# Nanobody variants against an Apple domain of human coagulation factor XI

This site on an Apple domain of human coagulation factor XI poses a problem of mixed chemistry. Its strands carry a run of acidic side chains interleaved with aliphatic ones, and lysines and arginines lie close by. A binder has to cover the nonpolar patches while giving partners to the charges and backbone groups that it takes out of water. All structures and binding outcomes here came from a structure prediction model, and none was measured in an assay.

Target sequence: CHSSFYHDTDFLGEELDIVAAKSHEACQKLCTNAVRCQFFTYTPAQASCNEGKGKCYLKLSSNGSPTKILHGRGGISGYTLRLC

Starting nanobody: EVQLVESGGGLVQPGGSLRLSCAASGFTFSSRAMSWVRQAPGKGLEWIGRIFISGHPDYNPSLKSLVTISRDNSKNTLYLQMNSLRAEDTATYYCARISESSFFDIGDLGAFDYWGQGTTVTVSS

Computed backbone of the complex, before any changes:
């Protein structure tokens, strides 16, 4: 079960959806509730996005793992809890 | 072999509507995000929008009022509905498959690994 959050990490994969979320914890819950979501990347709200919500990038791949992992871009990534 | 084949282009009068189709084969269509892009004569590529695996679309803000992107996974087909067409919408319209993504901004052309041949739309009286 991969419940950890991976700071400053971008998990690349196929784009399931992008939704608003208040936190990376909320983003993980959204991924867990979306039946096809396998992993996510959360970006916090930018100054130009004054709704107080960040972006939750819901993703999948052919084997359930990111196709590539990048660092240094400020995202917070993690996995669905559905497969736990 | 991945193939994307656009259809539905042609001549339309200003103010008219047109629906373009993109038939996909050679891959699992329902597991890929897809995009529409256009190129007016003598101009660069302009991203129209994308549709996520979920079926939710995301549009270029400057074109949002003109277009609707949808998909039918049972028919392996991507659609572009255009309304209230103007002469400046004359272009070749391409469907493209999105390869992989990061948290790039809306309107980014992103990486497209396969393109269709295009279908030409001419808006003229």
């Amino acid at each position: 079960c991969h419940s950890s959050f991976y700071h400053d990490t971008d998990f690349l994969g196929e784009e399931l959806d992008i939704v608003a979320a208040k936190s990376h914890e909320a983003c993980q819950k959204l991924c867990t509730n979306a039946v096809r979501c396998q992993f996510f990347t959360y970006t916090p709200a930018q100054a130009s996005c004054n709704e107080g919500k960040g972006k939750c990038y819901l993703k999948l791949s052919s084997n359930g793992s990111p196709t590539k992992i990048l660092h240094g871009r400020g995202g917070i990534s993690g996995y669905t809890l559905r497969l736990c | 072999e991945v193939q994307l084949v656009e259809s539905g282009g042609g001549l339309v009068q200003p103010g008219g509507s047109l629906r373009l189709s993109c038939a996909a084969s050679g891959f699992t269509f329902s597991s890929r995000a897809m995009s529409w892009v256009r190129q007016a004569p003598g101009k660069g590529l302009e991203w129209i929008g994308r549709i996520f695996i979920s079926g939710h679309p995301d549009y270029n803000p400057s074109l949002k009022s003109l277009v609707t992107i949808s998909r039918d996974n049972s028919k392996n087909t991507l659609y572009l509905q255009m309304n209230s067409l103007r002469a400046e919408d004359t272009a070749t319209y391409y469907c493209a498959r999105i390869s992989e993504s990061s948290f790039f901004d809306i309107g980014d052309l992103g990486a497209f690994d396969y393109w269709g041949q295009g279908t030409t739309v001419t808006v003229s009286s």

Residues are numbered sequentially along each chain, without an antibody numbering scheme.

In the starting model, the binder's CDR1 met target Arg36 through Ser30 and Ser31, and target Glu14 through Arg32. In CDR2, Arg50 formed a salt bridge with target Glu15, while Phe52, Ile53, Ser54 and His56 lay along the target strand from Glu14 to Ile18. CDR3 reached target Gly13 and Glu15 through Ser101, and placed Phe103 and Phe104 by target Arg73. This design served as the first lead.

## The aromatic contacts and CDR3

F52R+F103W ranked far worse than the starting design. Binder Phe52 had covered target residues Glu15 to Ile18, and Phe103 had rested against target Asp10, Thr41, Thr43, Tyr57 and Arg73. The mutant could not be placed reliably, so its new contacts were unknown. Either a charge replacing one ring or a larger ring replacing the other could have spoiled the fit.

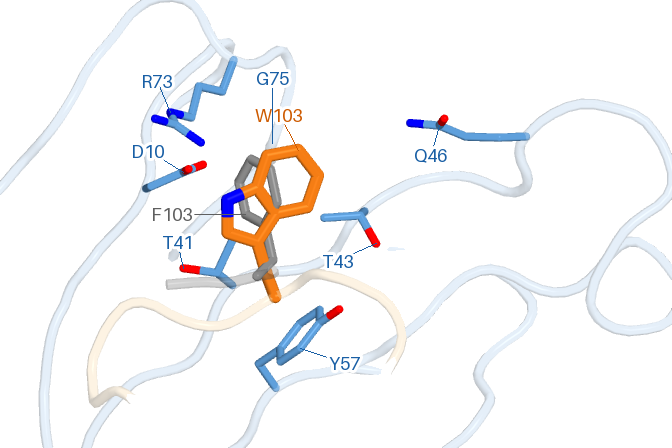
The F103W swap, with the old side chain in gray, the new one in orange, and target Asp10, Thr41, Thr43, Tyr57 and Arg73 among the residues in blue. Dashes in these pictures mark polar contacts in a single prediction; a bond that most other predictions lack is treated as absent in the text.

I98V was predicted to be advantageous, and this mutant became the current lead. In CDR3, both the old isoleucine and the new valine only grazed target Glu14 and Glu15. The swap removed one carbon and kept a branched, nonpolar side chain. The contacts did not explain the gain.

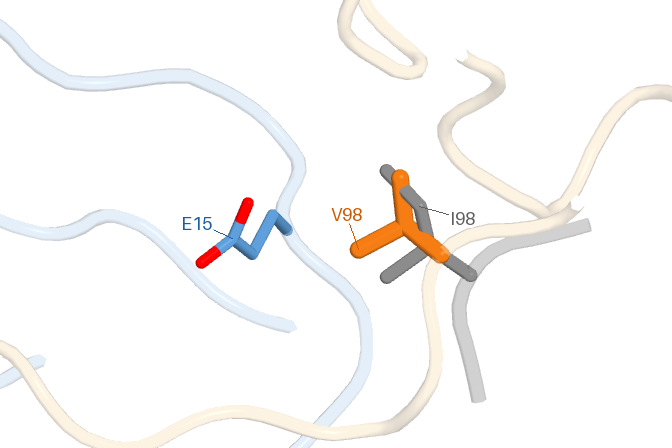
The I98V swap beside target Glu15.

With R32W+S102K+F104Q, the modelled interaction got weaker. Binder Trp32 still lay against target Glu14 but could not make the arginine's salt bridge. Lys102, replacing a serine that had made little contact, brought a positive charge up to target Arg73. Gln104 gave up the phenylalanine's packing on that arginine and only brushed target Glu15 and Tyr57. Hydrogen bonds from binder Ser31 to target Arg36 and from Ser101 to target Glu15 also disappeared. Poorer charge matching was a plausible cause, although no single swap could be blamed.

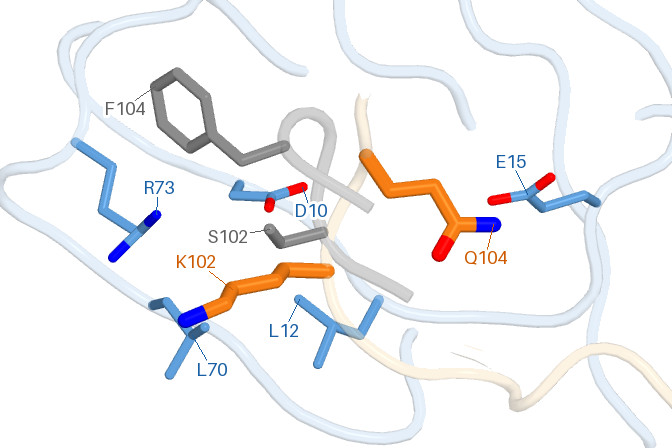
S102K and F104Q, with target Asp10, Leu12, Glu15, Leu70 and Arg73.

## CDR2 and the acidic strand

H56N+I106A was expected to reduce affinity. Binder Asn56 kept both the hydrogen bond and the packing that histidine had made with target Asp17, and position 106 in CDR3 had no consistent target contact before or after. Elsewhere, binder Ser31 lost target Arg36, Phe52 lost Leu16 and Phe104 lost Arg73, while Ser102 gained a hydrogen bond to Arg73. The swapped residues' own contacts did not account for the result, which may have reflected shifts in the loops.

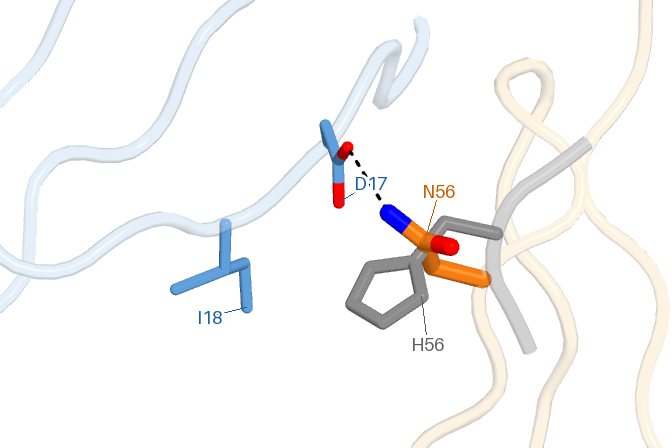
The H56N swap next to target Asp17 and Ile18.

The single swap S54G was predicted to be severely damaging. Binder Ser54 had paired its backbone with that of target Leu16, made further hydrogen bonds to the Leu16 backbone and to Asp17, and sat snugly against both residues. With glycine, the model found no dependable binding arrangement. Glycine has no hydroxyl and makes a backbone more flexible, so the swap probably cost both polar contacts and the loop shape that presented them.

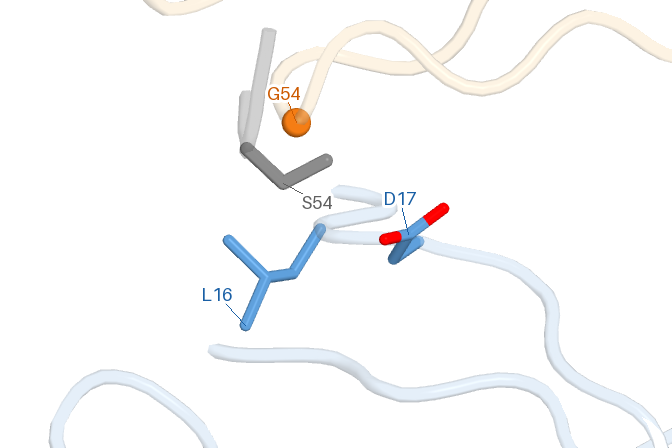
The S54G swap with target Leu16 and Asp17.

S31N+S54K also ranked far below the current lead. Binder Ser31 had hydrogen-bonded to target Arg36 and Ser54 had held the strand, but the mutant's placement was too uncertain to show what replaced these contacts. A lysine might look well suited to target Asp17, yet its charge sits at the end of a long chain and is unlikely to reproduce a serine's short-range bonds. Together with S54G, this suggested a need for a small hydroxyl at position 54, although S31N may have contributed.

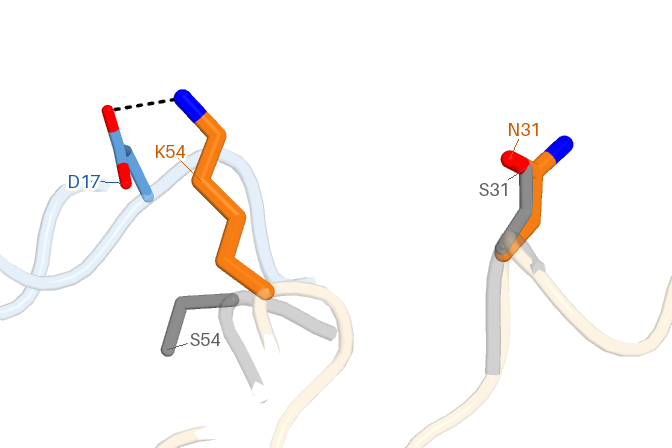
S54K and S31N with target Asp17, the old binder laid onto the new pose.

F52Y was predicted to be tolerated, ranking about level with the current lead, which was kept. Binder Tyr52 covered target Glu15, Leu16, Asp17 and Ile18 just as phenylalanine had. A backbone hydrogen bond from binder Phe103 to target Tyr57 was lost without evident cost. The shared ring appeared to do the work, and the extra hydroxyl brought no net benefit.

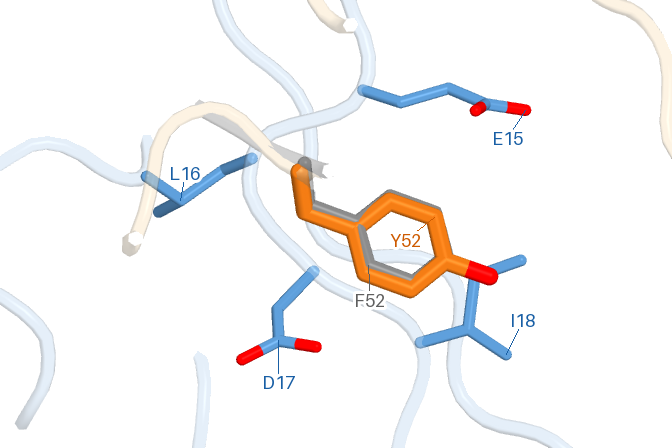
The F52Y swap against target Glu15, Leu16, Asp17 and Ile18.

With F52N, the modelled interface deteriorated sharply. No trustworthy pose remained once this binder ring was taken off the target strand. Asparagine is short and polar, and offers little surface to target Leu16 and Ile18. Since tyrosine was tolerated and the mutant carrying arginine was not, the likeliest reading was that position 52 needed a flat aromatic face.

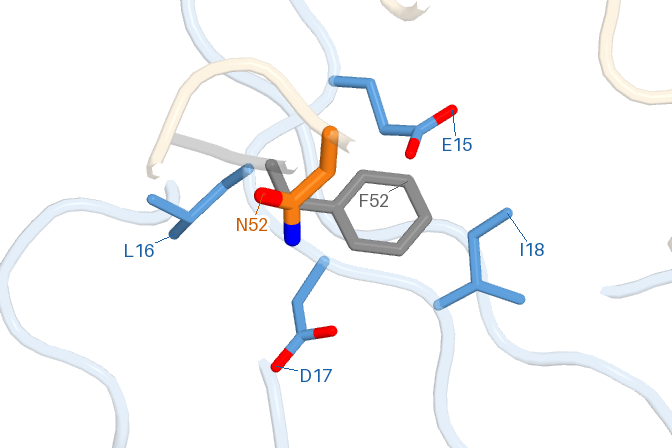
The F52N swap against target Glu15, Leu16, Asp17 and Ile18.

## CDR1, CDR3 and the target's loop arginines

S31K+F104S ranked worse than the current lead. Both binder positions had touched target arginines, Ser31 by a hydrogen bond to Arg36 and Phe104 by resting on Arg73. The model could not settle on a placement for the mutant. Repulsion between Lys31 and target Arg36 was a reasonable suspicion, but it could not be separated from the loss of the ring.

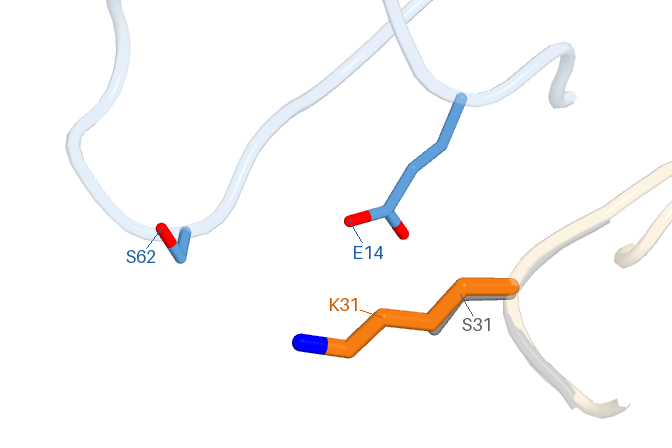
The S31K swap with target Glu14 and Ser62, the old binder laid onto the new pose.

S31D+S101N+F103I was expected to enhance affinity, and all three swaps joined I98V in the current lead. Binder Asp31 turned the hydrogen bond with target Arg36 into a salt bridge. Asn101 bonded to target Thr67, whereas serine had bonded to Glu15. Ile103 lay against target Leu12 and Leu70, an aliphatic match, away from the patch around Asp10, Thr41, Thr43 and Tyr57 that phenylalanine had occupied.

The neighbouring CDR3 contacts changed too. The backbone of binder Glu100 gained hydrogen bonds to target Gly13 and Thr67, Ser102 took over the bond to target Glu15, and Phe104 left target Arg73. The new charge pair and the rearranged loop could each have helped, and their shares were not isolated.

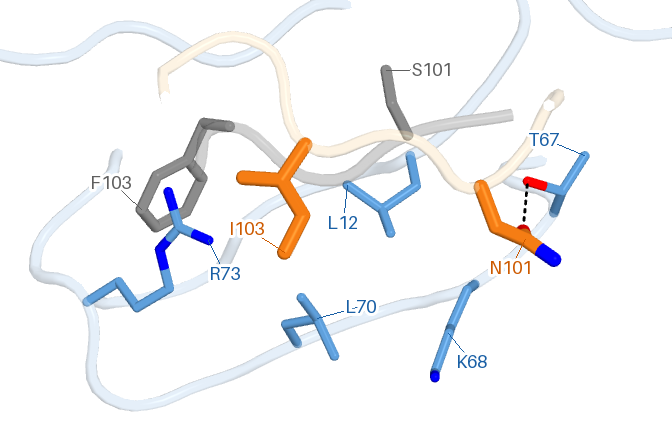
F103I and S101N with target Leu12, Thr67, Lys68, Leu70 and Arg73, the old binder laid onto the new pose.

## Across the face of the target's strands

S102W made the modelled interaction much weaker. Binder Ser102 had donated a hydrogen bond to target Glu15, whereas tryptophan lost that bond and only skimmed target Leu12 and Lys59. A new contact between binder Phe104 and target Leu12 did not compensate. The bulky indole seemed to have abandoned Glu15 without finding a useful surface of its own.

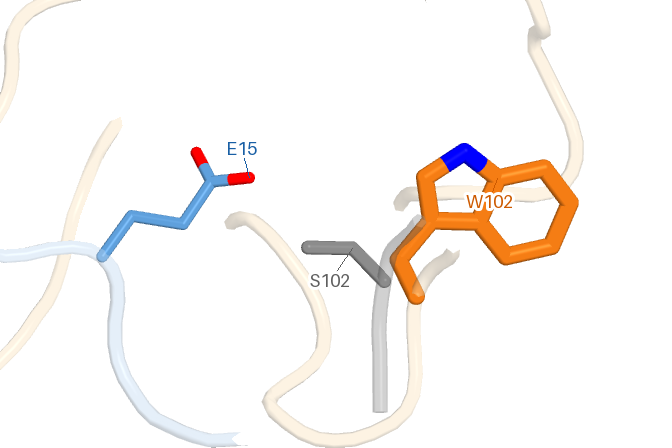
The S102W swap near target Glu15.

The pair N101D+F104S was predicted to be damaging. Binder Asp101 kept the hydrogen bond to target Thr67 and added contact with Lys68. In the current lead, Phe104 spanned target Glu15, Ile18, Tyr57 and Lys59, while serine touched Tyr57 and hydrogen-bonded to Lys59. CDR2 contacts also shifted: binder Ile53 lost target Glu14 and Leu60, and His56 moved its packing from target Asp17 to Ile18. That disturbance may have outweighed the new contacts, but it could not be assigned to either swap.

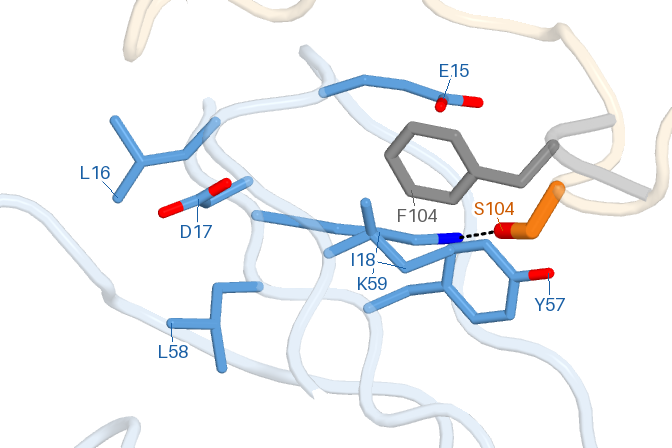
The F104S swap with target residues including Glu15, Ile18, Tyr57 and Lys59.

E100T+N101W+I103Y ranked far worse than the current lead. Binder Thr100 removed a negative charge near target Glu14 and packed against that residue, but the backbone hydrogen bonds to target Gly13 and Thr67 were gone. Trp101 leaned on target Lys68 instead of bonding to Thr67, and Tyr103 stayed on target Leu12 and Leu70. Binder Ser102 lost its bond to Glu15, and Phe104 exchanged target Tyr57 and Lys59 for Lys68 and Leu70. Losing this hydrogen-bond network probably cost more than the relief of charge repulsion could return.

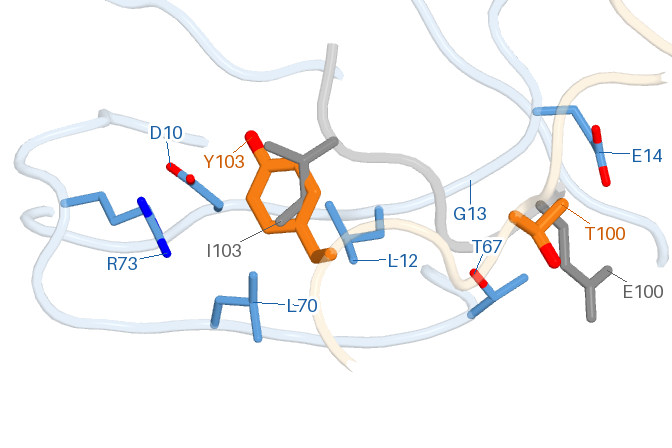
E100T and I103Y with target residues including Leu12, Gly13, Glu14, Thr67 and Leu70.

With R32K+F104G, the modelled interface improved greatly, and the mutant became the current lead. In CDR1, Lys32 preserved the arginine's packing and salt bridge with target Glu14. Gly104 made only glancing contact with target Glu15, Ile18 and Tyr57, where phenylalanine had packed on these and on Lys59. The contacts alone therefore did not explain the gain. Glycine may have eased crowding or allowed a more comfortable CDR3 backbone, but the lysine could also have mattered. Small size was no guarantee, since both mutants carrying Ser104 had ranked worse.

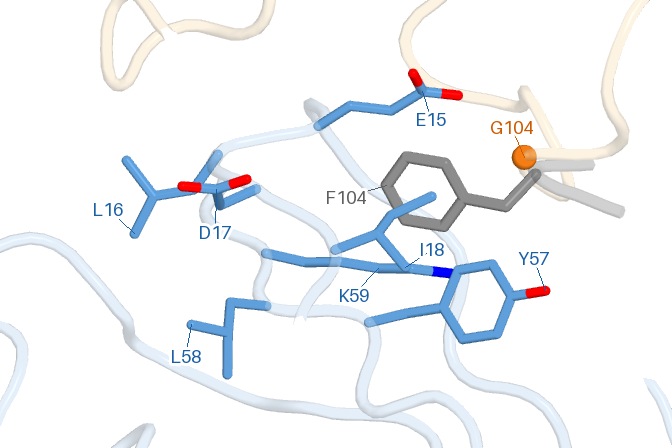
The F104G swap with target residues including Glu15, Ile18, Tyr57 and Lys59.

S102I+G104N left the ranking essentially unchanged and was not carried forward. Binder Ile102 packed against target Glu15 in place of the serine's hydrogen bond. Unlike glycine, Asn104 hydrogen-bonded to target Asp10, Thr41, Lys59 and the backbone of Phe11, and its own backbone bonded to Tyr57. Meanwhile, binder Ile103 lost target Leu12 and Leu70, and Val98 lost its packing on Glu15. The polar gains and packing losses may have cancelled. The result also suggested that the penalty for Trp102 had involved more than a missing hydrogen bond.

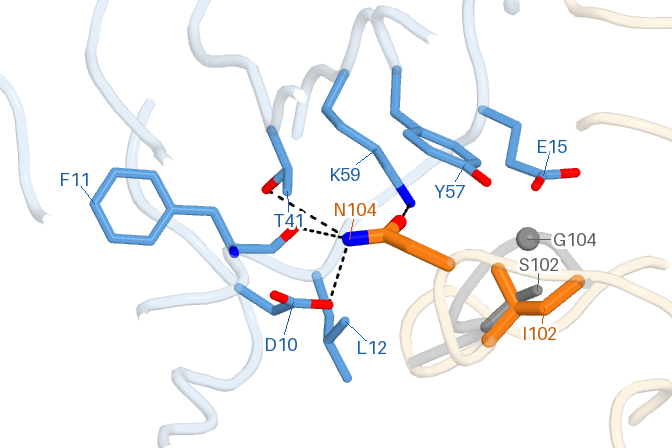
G104N and S102I with target residues including Asp10, Phe11, Glu15, Thr41, Tyr57 and Lys59.

## The whole interface

The best design carried S31D+R32K+I98V+S101N+F103I+F104G. It ranked far better than the start, and its interface was predicted with confidence.

Its sequence: EVQLVESGGGLVQPGGSLRLSCAASGFTFSDKAMSWVRQAPGKGLEWIGRIFISGHPDYNPSLKSLVTISRDNSKNTLYLQMNSLRAEDTATYYCARVSENSIGDIGDLGAFDYWGQGTTVTVSS

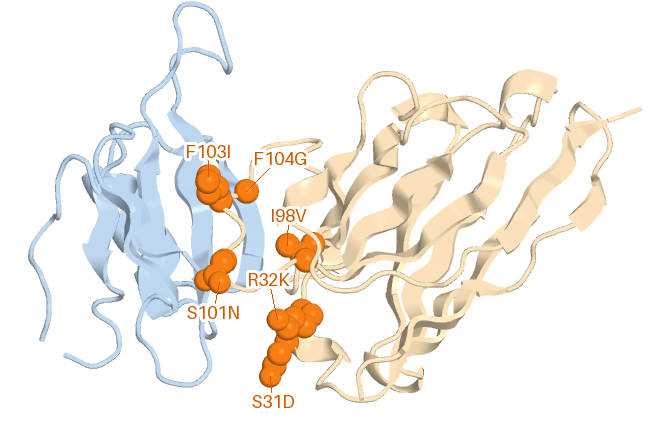
The whole final complex, with the target in pale blue, the binder in pale orange and the side chains that differ from the start as orange spheres.

The predictions favored a binder whose CDR2 lay closely along the target strand from Glu14 to Ile18. Single swaps gave the clearest support for an aromatic ring at position 52, either phenylalanine or tyrosine, and for serine at 54. Binder Arg50 and Ile53, which were never varied, supplied a salt bridge and backbone pairing, and His56 engaged target Asp17. In CDR1, the favored pattern was complementary charge, with aspartate at 31 facing target Arg36 and lysine at 32 facing target Glu14, although both arrived alongside other swaps.

In CDR3, the predictions favored modest side chains. Valine outranked isoleucine at 98, and serine at 102, bonded to target Glu15, far outranked tryptophan. The best combination also had the Glu100 backbone bonded to target Gly13 and Thr67, asparagine at 101 reaching Thr67, isoleucine at 103 on target Leu12 and Leu70, glycine at 104, and Asp105 paired with target Arg73.

The predictions argued against removing the ring at 52, replacing the serine at 54 or putting tryptophan at 102. With less certainty, they also disfavored positive charges beside the target's arginines and bulky CDR3 combinations that displaced backbone hydrogen bonds. Added contacts at one position were no assurance of a better rank when neighbouring residues lost theirs.